# Side-chain replacements in a minibinder against a bacterial cupin domain protein

The target is a bacterial cupin domain-containing protein with the sequence: MDITPSGSRPSESGSPEYFTGRVRLDPLLSSPEPARLRGAQVTFEPGAHTAWHTHPLGQTLIVTAGQGRAQTRGGPVRVLRPGDVVWFAPDEEHWHGASPQTGMSHIALQEALDGSVVTWLDLVADGDYTASPED

The starting design is an 83-residue minibinder with the sequence: GEAEAERADRHTLWFFVMMFGDYDLLDPASGSEEERYEAMLREAQKQLRRALRAGKRDSPEGRLLRRAVRAAKNQIRRARRRQ

A model of the two together, with the target as the first chain:
Amino acid sequence: MDITPSGSRPSESGSPEYFTGRVRLDPLLSSPEPARLRGAQVTFEPGAHTAWHTHPLGQTLIVTAGQGRAQTRGGPVRVLRPGDVVWFAPDEEHWHGASPQTGMSHIALQEALDGSVVTWLDLVADGDYTASPED
Amino acid sequence: GEAEAERADRHTLWFFVMMFGDYDLLDPASGSEEERYEAMLREAQKQLRRALRAGKRDSPEGRLLRRAVRAAKNQIRRARRRQ
């Protein structure tokens, strides 16, 4: 049994190459081989969000606080609330982040494939981010 | 300046580890600064070779990996100076 103490790994800000607005990333886990699970706590200030991206083996989000929003390319914006569990399928293009008015935090879990967990795409256009959500 | 360059290199390696590495490399208790950066260099070189074989030299991934190799070498040098 291994316990990683809270705060033992440094936090960092999201890079503007991959994030709009202010985002804090807190490493949670990278399972030792033969497992390939990776996880982080991600905290978005109001309006902050990821760029479009994909995960080769999919991604799970577990919303822990606030109110968020997410969208798959070509689909509607959906609201995320604490306790929601979001699944993005392998290679499904998506973004996620906080609502315009409130912050949001979630745990993100994904698996590495050949040492890679994510492919980053273009930044989200303001019109996509601000689109009226469908519940 | 040198402080800004070190911060940029540290940020590059942090993000590299989040995408490709063992997160223990971010924990100071897991090894000396030099040992952790050396492990980051080995992993970055491994991933770069993989990307090159896949024809991804000039992709965003390939560019990040080349930056990470350079950043790791810089940080190893800095760590040795601090001994």

The binding site combines strands and loops of the target. The strands supply nonpolar residues, including Leu25, Pro27, Leu29 and Trp120, alongside the polar Ser30 and Arg38. Loop residues between Arg9 and Phe19, and from Asp114 to Val118, make up most of the remainder. The binder meets this surface with three helices and the loop that follows the first helix.

All structures and binding changes described here come from computational predictions rather than measurements. Each step is compared with the working design, the best variant up to that point.

## Step 1: F15M and F20Y

The predicted affinity of the variant carrying F15M and F20Y, set against the starting design, comes out about even. Both positions lie in the binder's first helix. Phe15 rests against target Tyr18, whereas methionine also reaches target Ser15 and Leu25. Tyrosine at position 20 still touches target Ser116 but loses a backbone hydrogen bond to target Arg38. The gains and losses may offset each other, and neither replacement is retained.

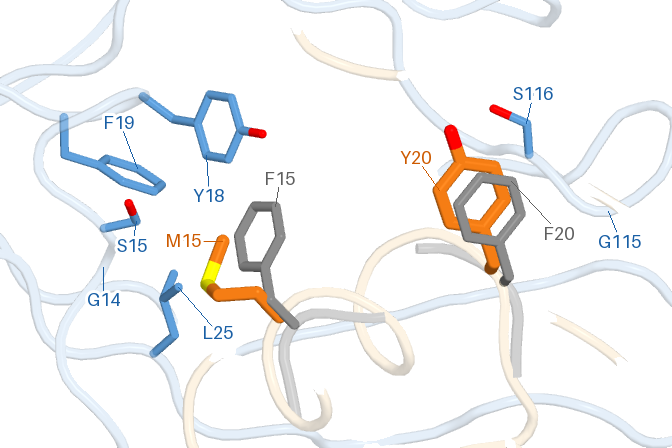
F15M and F20Y near target Ser15, Tyr18, Leu25 and Ser116, with old side chains in gray, new ones in orange and target residues in blue. Each close-up shows one of several predicted models, with close polar atoms joined by dashes; the text goes by what most predictions agree on, which may be fewer bonds.

## Step 2: Y23Q

Y23Q appears, in the prediction, to impair binding to the target. Tyr23, in the binder's loop, lies against target Arg9, Pro27, Leu29, Ser30 and Arg38, and its backbone forms a hydrogen bond to that serine. The glutamine variant cannot be placed reliably on the target, so its contacts are unknown. A flexible polar amide is probably a poor substitute for a broad ring among these side chains. The binder keeps Tyr23.

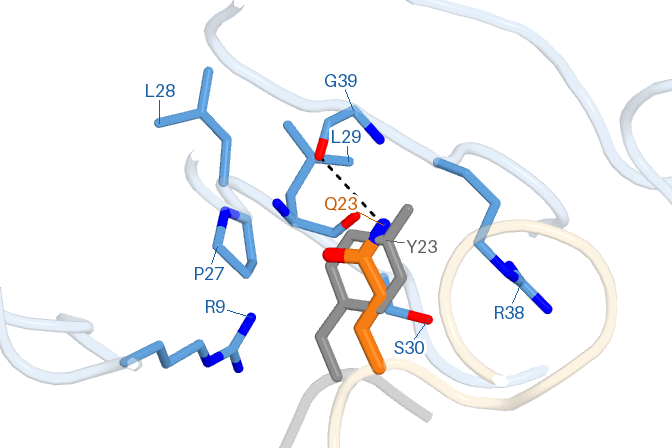
Y23Q among target Arg9, Pro27, Leu29, Ser30 and Arg38.

## Step 3: Y23A

Introducing Y23A brings a large decline in predicted binding. Again, no dependable bound arrangement emerges. Alanine could in principle preserve the backbone hydrogen bond to target Ser30, but its methyl group cannot span the surface that tyrosine covers. Together with the milder loss for glutamine, this suggests that the position depends on side-chain bulk and packing. The starting sequence remains the working design.

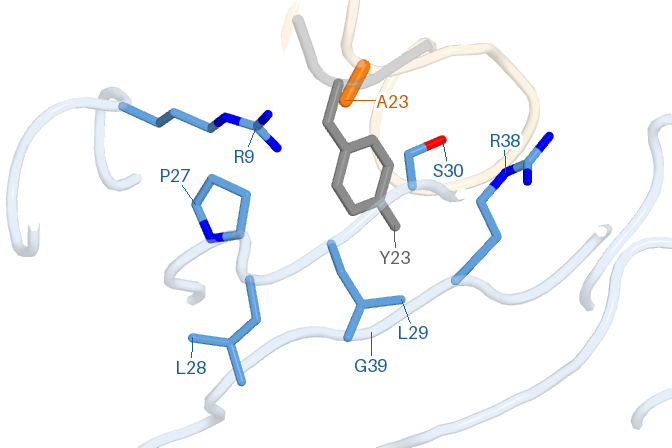
Y23A with target Arg9, Pro27, Leu29, Ser30 and Arg38.

## Step 4: W14F

Computed binding affinity following W14F turns out higher. In the binder's first helix, Trp14 contacts target Pro10, Glu12, Leu25 and Pro27 and donates a hydrogen bond to the Pro10 backbone. Phenylalanine gives up both interactions with Pro10 in this model and keeps the rest, while binder Glu61 gains contact with target Thr119. The smaller ring may let the binder settle more favorably, making the indole hydrogen bond dispensable. W14F enters the working design.

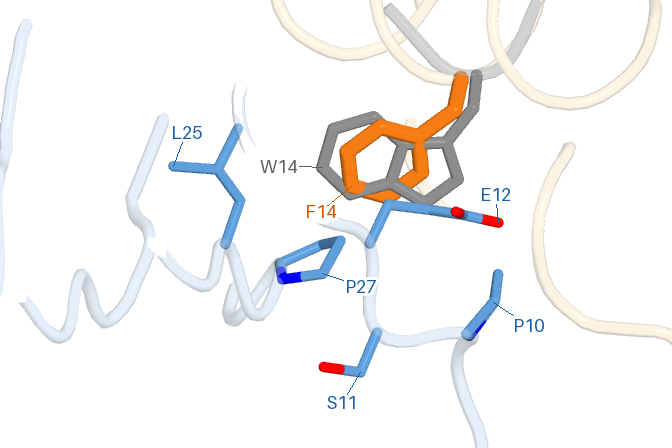
W14F beside target Pro10, Glu12, Leu25 and Pro27.

## Step 5: E61R

Variant E61R is predicted to be affinity-lowering. Glu61, in the binder's third helix, leans on target Thr119, whereas arginine only grazes target Ser116. Elsewhere, binder Met19 loses its packing with target Trp120, binder Arg50 its packing with target Asp114, and binder Asp22 its hydrogen bond to target Ser30. A longer side chain of opposite charge thus seems to disturb the fit well beyond its own position. The glutamate stays.

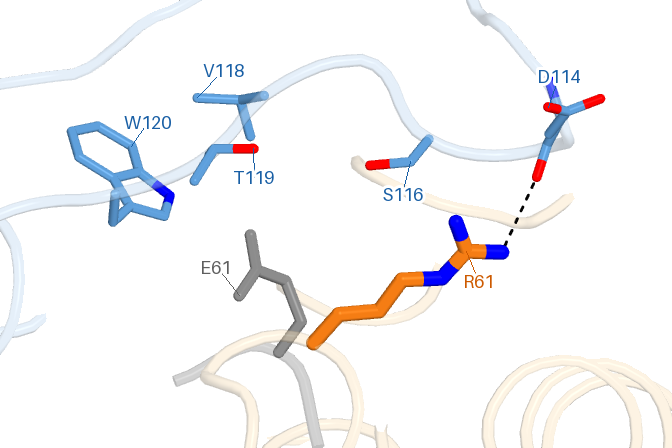
E61R near target Ser116, Thr119 and Trp120.

## Step 6: M18Q and D24P

Combining M18Q and D24P in the binder produces much looser modelled binding than that of the working design. Met18, in the binder's first helix, normally covers target Pro27, and Asp24 in its loop forms a salt bridge with target Arg9. The variant's placement is too uncertain for its contacts to be read. Glutamine brings polarity to a nonpolar contact, while proline removes a charge and constrains the backbone. Either could be responsible, and both are discarded.

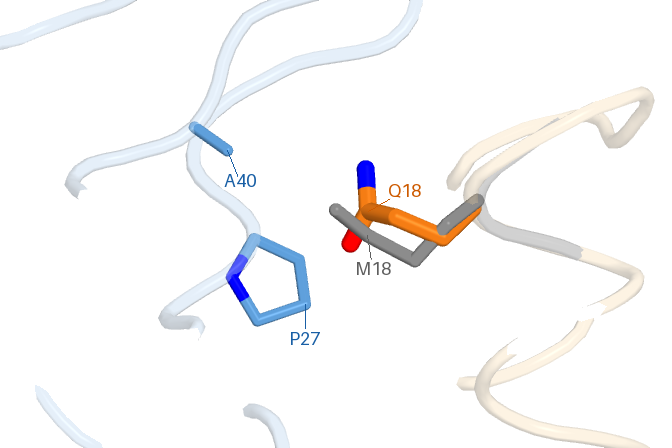
M18Q near target Pro27 and Ala40, with the variant superimposed on the earlier design's pose.

## Step 7: L64I

Set against the working design, the L64I variant comes out roughly level in predicted affinity. Leu64, in the binder's third helix, only brushes target Tyr18, and isoleucine makes fuller contact with that ring. However, binder Phe15 loses a contact it now has with target Leu25, and binder Glu61 parts from target Thr119. Moving the side-chain branch appears to redistribute packing without a net benefit, so leucine is kept.

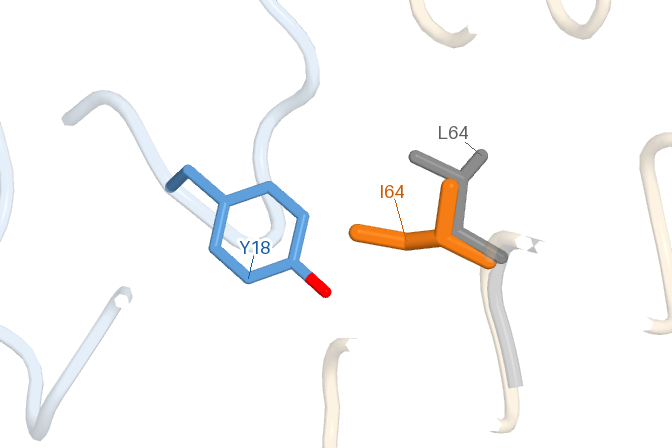
L64I next to target Tyr18.

## Step 8: F20Y

F20Y alone appears to have little effect on computed binding to the target. Binder Phe20 sits against target Ser116, and tyrosine extends this contact to target Gly115. The backbone of binder Val17 also gains a hydrogen bond to target Arg38. The contacts do not explain why these additions bring no advantage. The working design is unchanged.

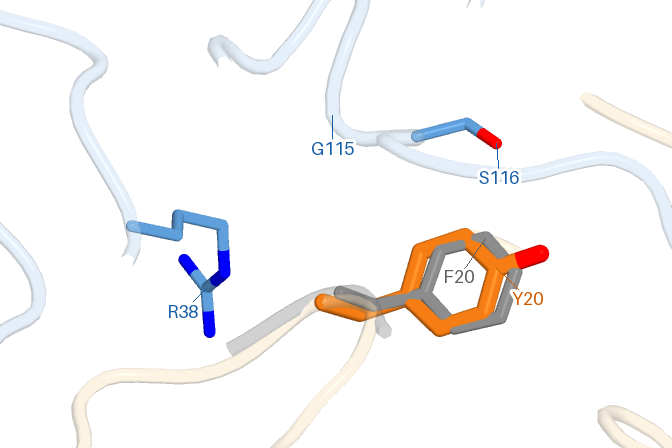
F20Y beside target Arg38, Gly115 and Ser116.

## Step 9: F20H and G21W

Introducing F20H and G21W together gives a steep decline in expected binding. Beforehand, binder Phe20 touches target Ser116, and Gly21, at the start of the binder's loop, hydrogen-bonds through its backbone to target Arg38. No trustworthy complex is obtained afterwards. Glycine permits close approaches and backbone angles that tryptophan may not, although the more polar histidine could also contribute. Neither replacement is carried forward.

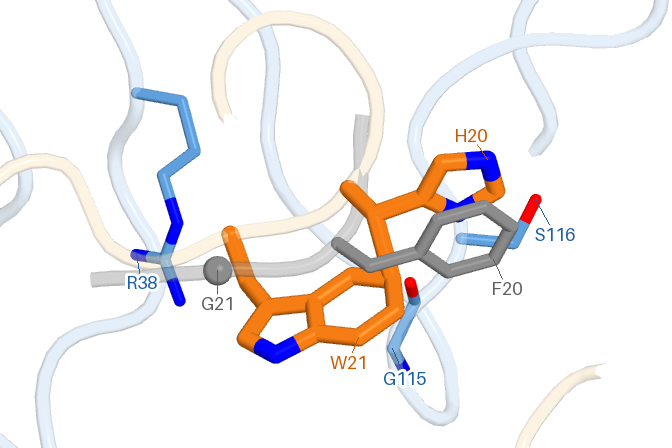
F20H and G21W near target Arg38, Gly115 and Ser116.

## Step 10: F15M

Predicted affinity following F15M alone turns out higher. In the working design, binder Phe15 contacts target Gly14, Ser15 and Leu25, and methionine exchanges the glycine contact for one with target Tyr18. Binder Met19 also gains a backbone-to-backbone hydrogen bond with target Val117. A flexible nonpolar chain may follow this surface better than a rigid ring does.

Methionine reaches the same target residues in step 1 without an overall gain, but the binder there carries Trp14 and Tyr20, so the benefit seems to depend on context. F15M joins W14F in the working design.

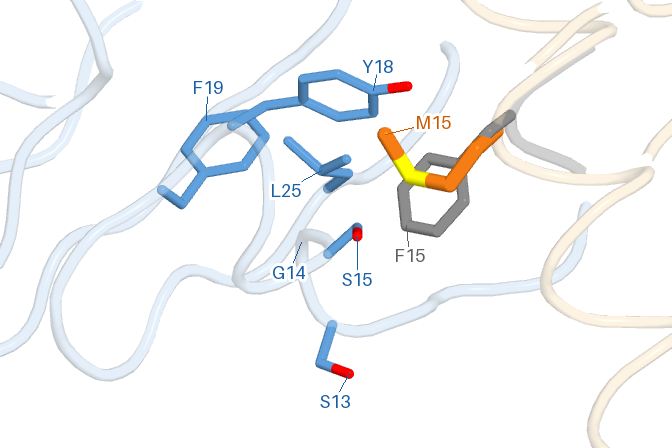
F15M among target Gly14, Ser15, Tyr18 and Leu25.

## Step 11: F20Y and R50K

The variant with F20Y and R50K is predicted to be affinity-preserving. Either ring at binder position 20 rests on target Ser116. Arg50, in the binder's second helix, lies against target Asp114 and hydrogen-bonds to its backbone; lysine keeps the bond without the packing. Both replacements conserve much of the original chemistry, which probably accounts for the result. Neither is adopted.

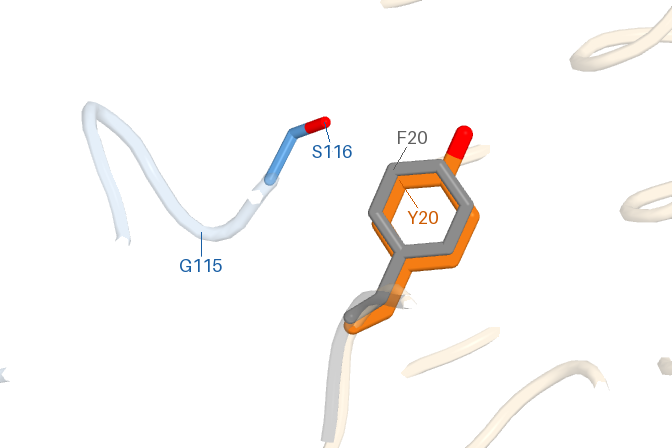
F20Y with target Gly115 and Ser116.

## Step 12: F20Y

F20Y alone, in a binder that now carries Met15, produces modelled binding about equivalent to that of the working design. The contact with target Ser116 persists and no new partner appears. As in step 8, the added hydroxyl seems to be tolerated without contributing, and phenylalanine remains.

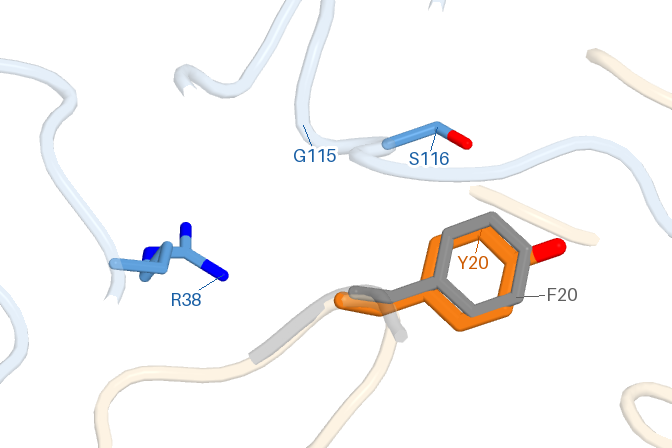
F20Y near target Arg38, Gly115 and Ser116.

## Step 13: R50K

The computed affinity of the R50K variant, set against the working design, comes out about even. Lysine again preserves the hydrogen bond to the backbone of target Asp114 and gives up the packing. A long, positively charged donor appears sufficient here, whether it ends in an amine or a guanidinium group. The binder retains Arg50.

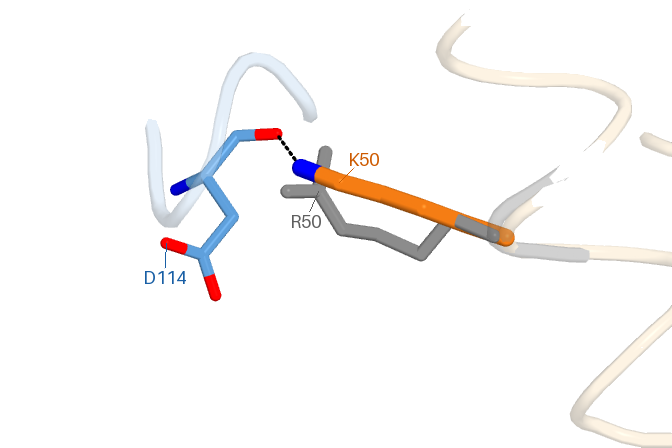
R50K beside target Asp114.

## Step 14: L26Y and P60K

L26Y and P60K together appear to improve predicted binding to the target. At position 26 in the binder's loop, tyrosine contacts target Pro10 just as leucine does. In the third helix, binder Pro60 touches target Trp120, whereas lysine lies against both target Tyr18 and Trp120 and hydrogen-bonds to the backbones of target Glu17 and Leu121. Binder Tyr23 meanwhile loses contact with target Arg38.

Lysine plausibly suits this site because its methylene groups can run along aromatic rings while its amine reaches backbone carbonyls. Neither replacement is tested alone, however, so the gain belongs to the pair, and both enter the working design.

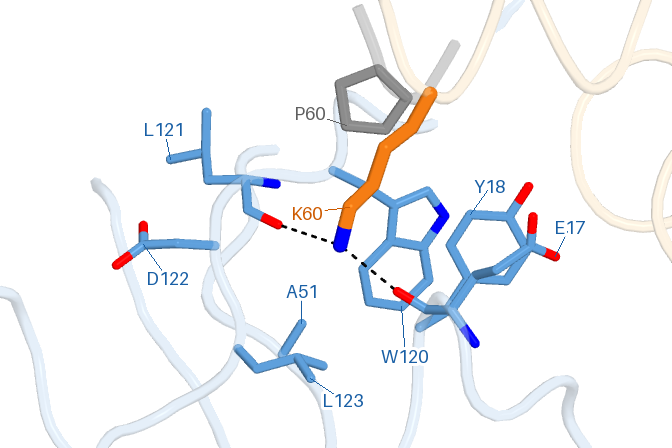
P60K among target Glu17, Tyr18, Trp120 and Leu121.

## Step 15: M19L

Introducing M19L leads to a large decline in computed binding. Met19, in the binder's first helix, fits against target Tyr18, Val118 and Trp120 and shares a backbone hydrogen bond with target Val117. Leucine makes only glancing contacts in this region. Binder Phe20 and Lys60 also lose their packing with target Ser116 and Trp120, respectively, and binder Gln47 loses a hydrogen bond to the backbone of target Asp114. Both side chains are hydrophobic, so the shorter, branched shape of leucine is the likely difficulty. Methionine is kept.

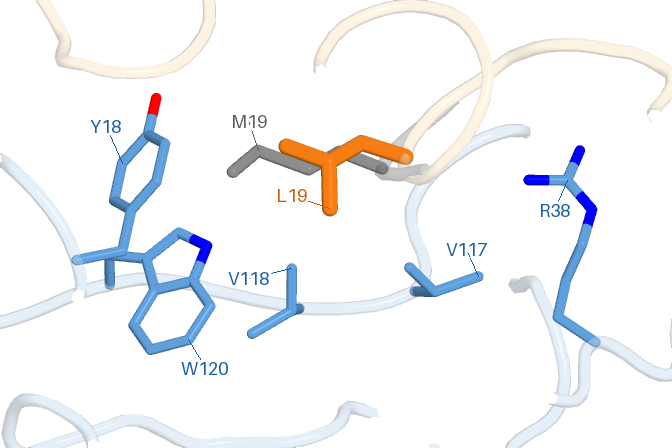
M19L near target Tyr18, Val117, Val118 and Trp120.

## Step 16: M19F and K60G

Expected affinity following M19F and K60G turns out lower. Unlike leucine, phenylalanine at binder position 19 maintains the packing with target Tyr18, Val118 and Trp120 and the backbone bond with target Val117. Glycine at position 60 scarcely reaches target Tyr18 and loses the lysine's hydrogen bonds. Binder Glu61 also disengages from target Thr119 and the backbone of target Trp120. These changes point toward the missing lysine, but a cost from phenylalanine cannot be excluded. Neither replacement is retained.

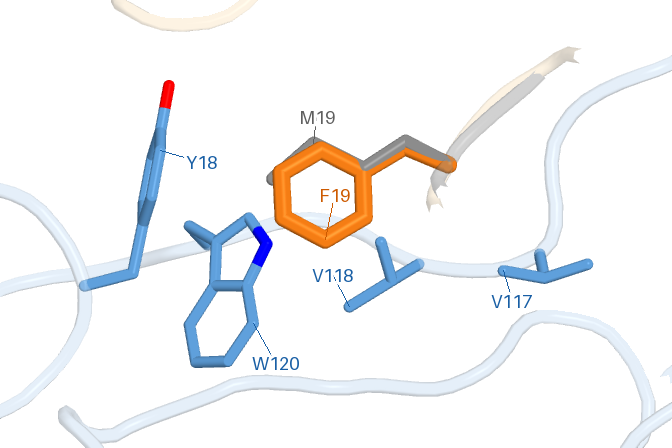
M19F with target Tyr18, Val117, Val118 and Trp120.

## The design with W14F, F15M, L26Y and P60K

The best design of the series is the one from step 14, which is predicted to bind far better than the starting design and has a confidently modelled interface. Its sequence is: GEAEAERADRHTLFMFVMMFGDYDLYDPASGSEEERYEAMLREAQKQLRRALRAGKRDSKEGRLLRRAVRAAKNQIRRARRRQ

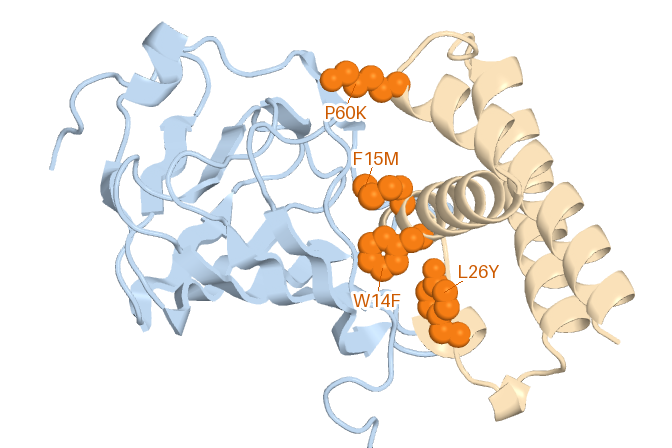
The whole final complex, with the target in pale blue, the binder in pale orange and the side chains that differ from the start as orange spheres.

The predictions favor a nonpolar face on the binder's first helix, with shapes matched to the target. Phenylalanine is preferred to tryptophan at position 14, over target Leu25 and Pro27, and binder Met18 adds cover on that proline. In this setting methionine suits position 15, against target Tyr18 and Leu25, and position 19, against target Tyr18, Val118 and Trp120. Position 20 accepts phenylalanine or tyrosine.

In the binder's loop, the clearest preference is for a large aromatic side chain at position 23, spread over target Arg9, Pro27, Leu29 and Ser30. Binder Gly21, Asp24 and Tyr26 serve target Arg38, Arg9 and Pro10, respectively, although the evidence for them, as for binder Met18 and Lys60, comes from paired replacements.

On the other helices, the favored design reaches the target backbone with long hydrogen-bond donors: arginine or lysine at position 50, and lysine at 60. Glutamate is preferred to arginine at 61, while leucine and isoleucine serve about equally at 64. The predictions argue against shrinking binder Tyr23 or placing leucine at 19, and against the pairs M18Q with D24P, F20H with G21W, and M19F with K60G.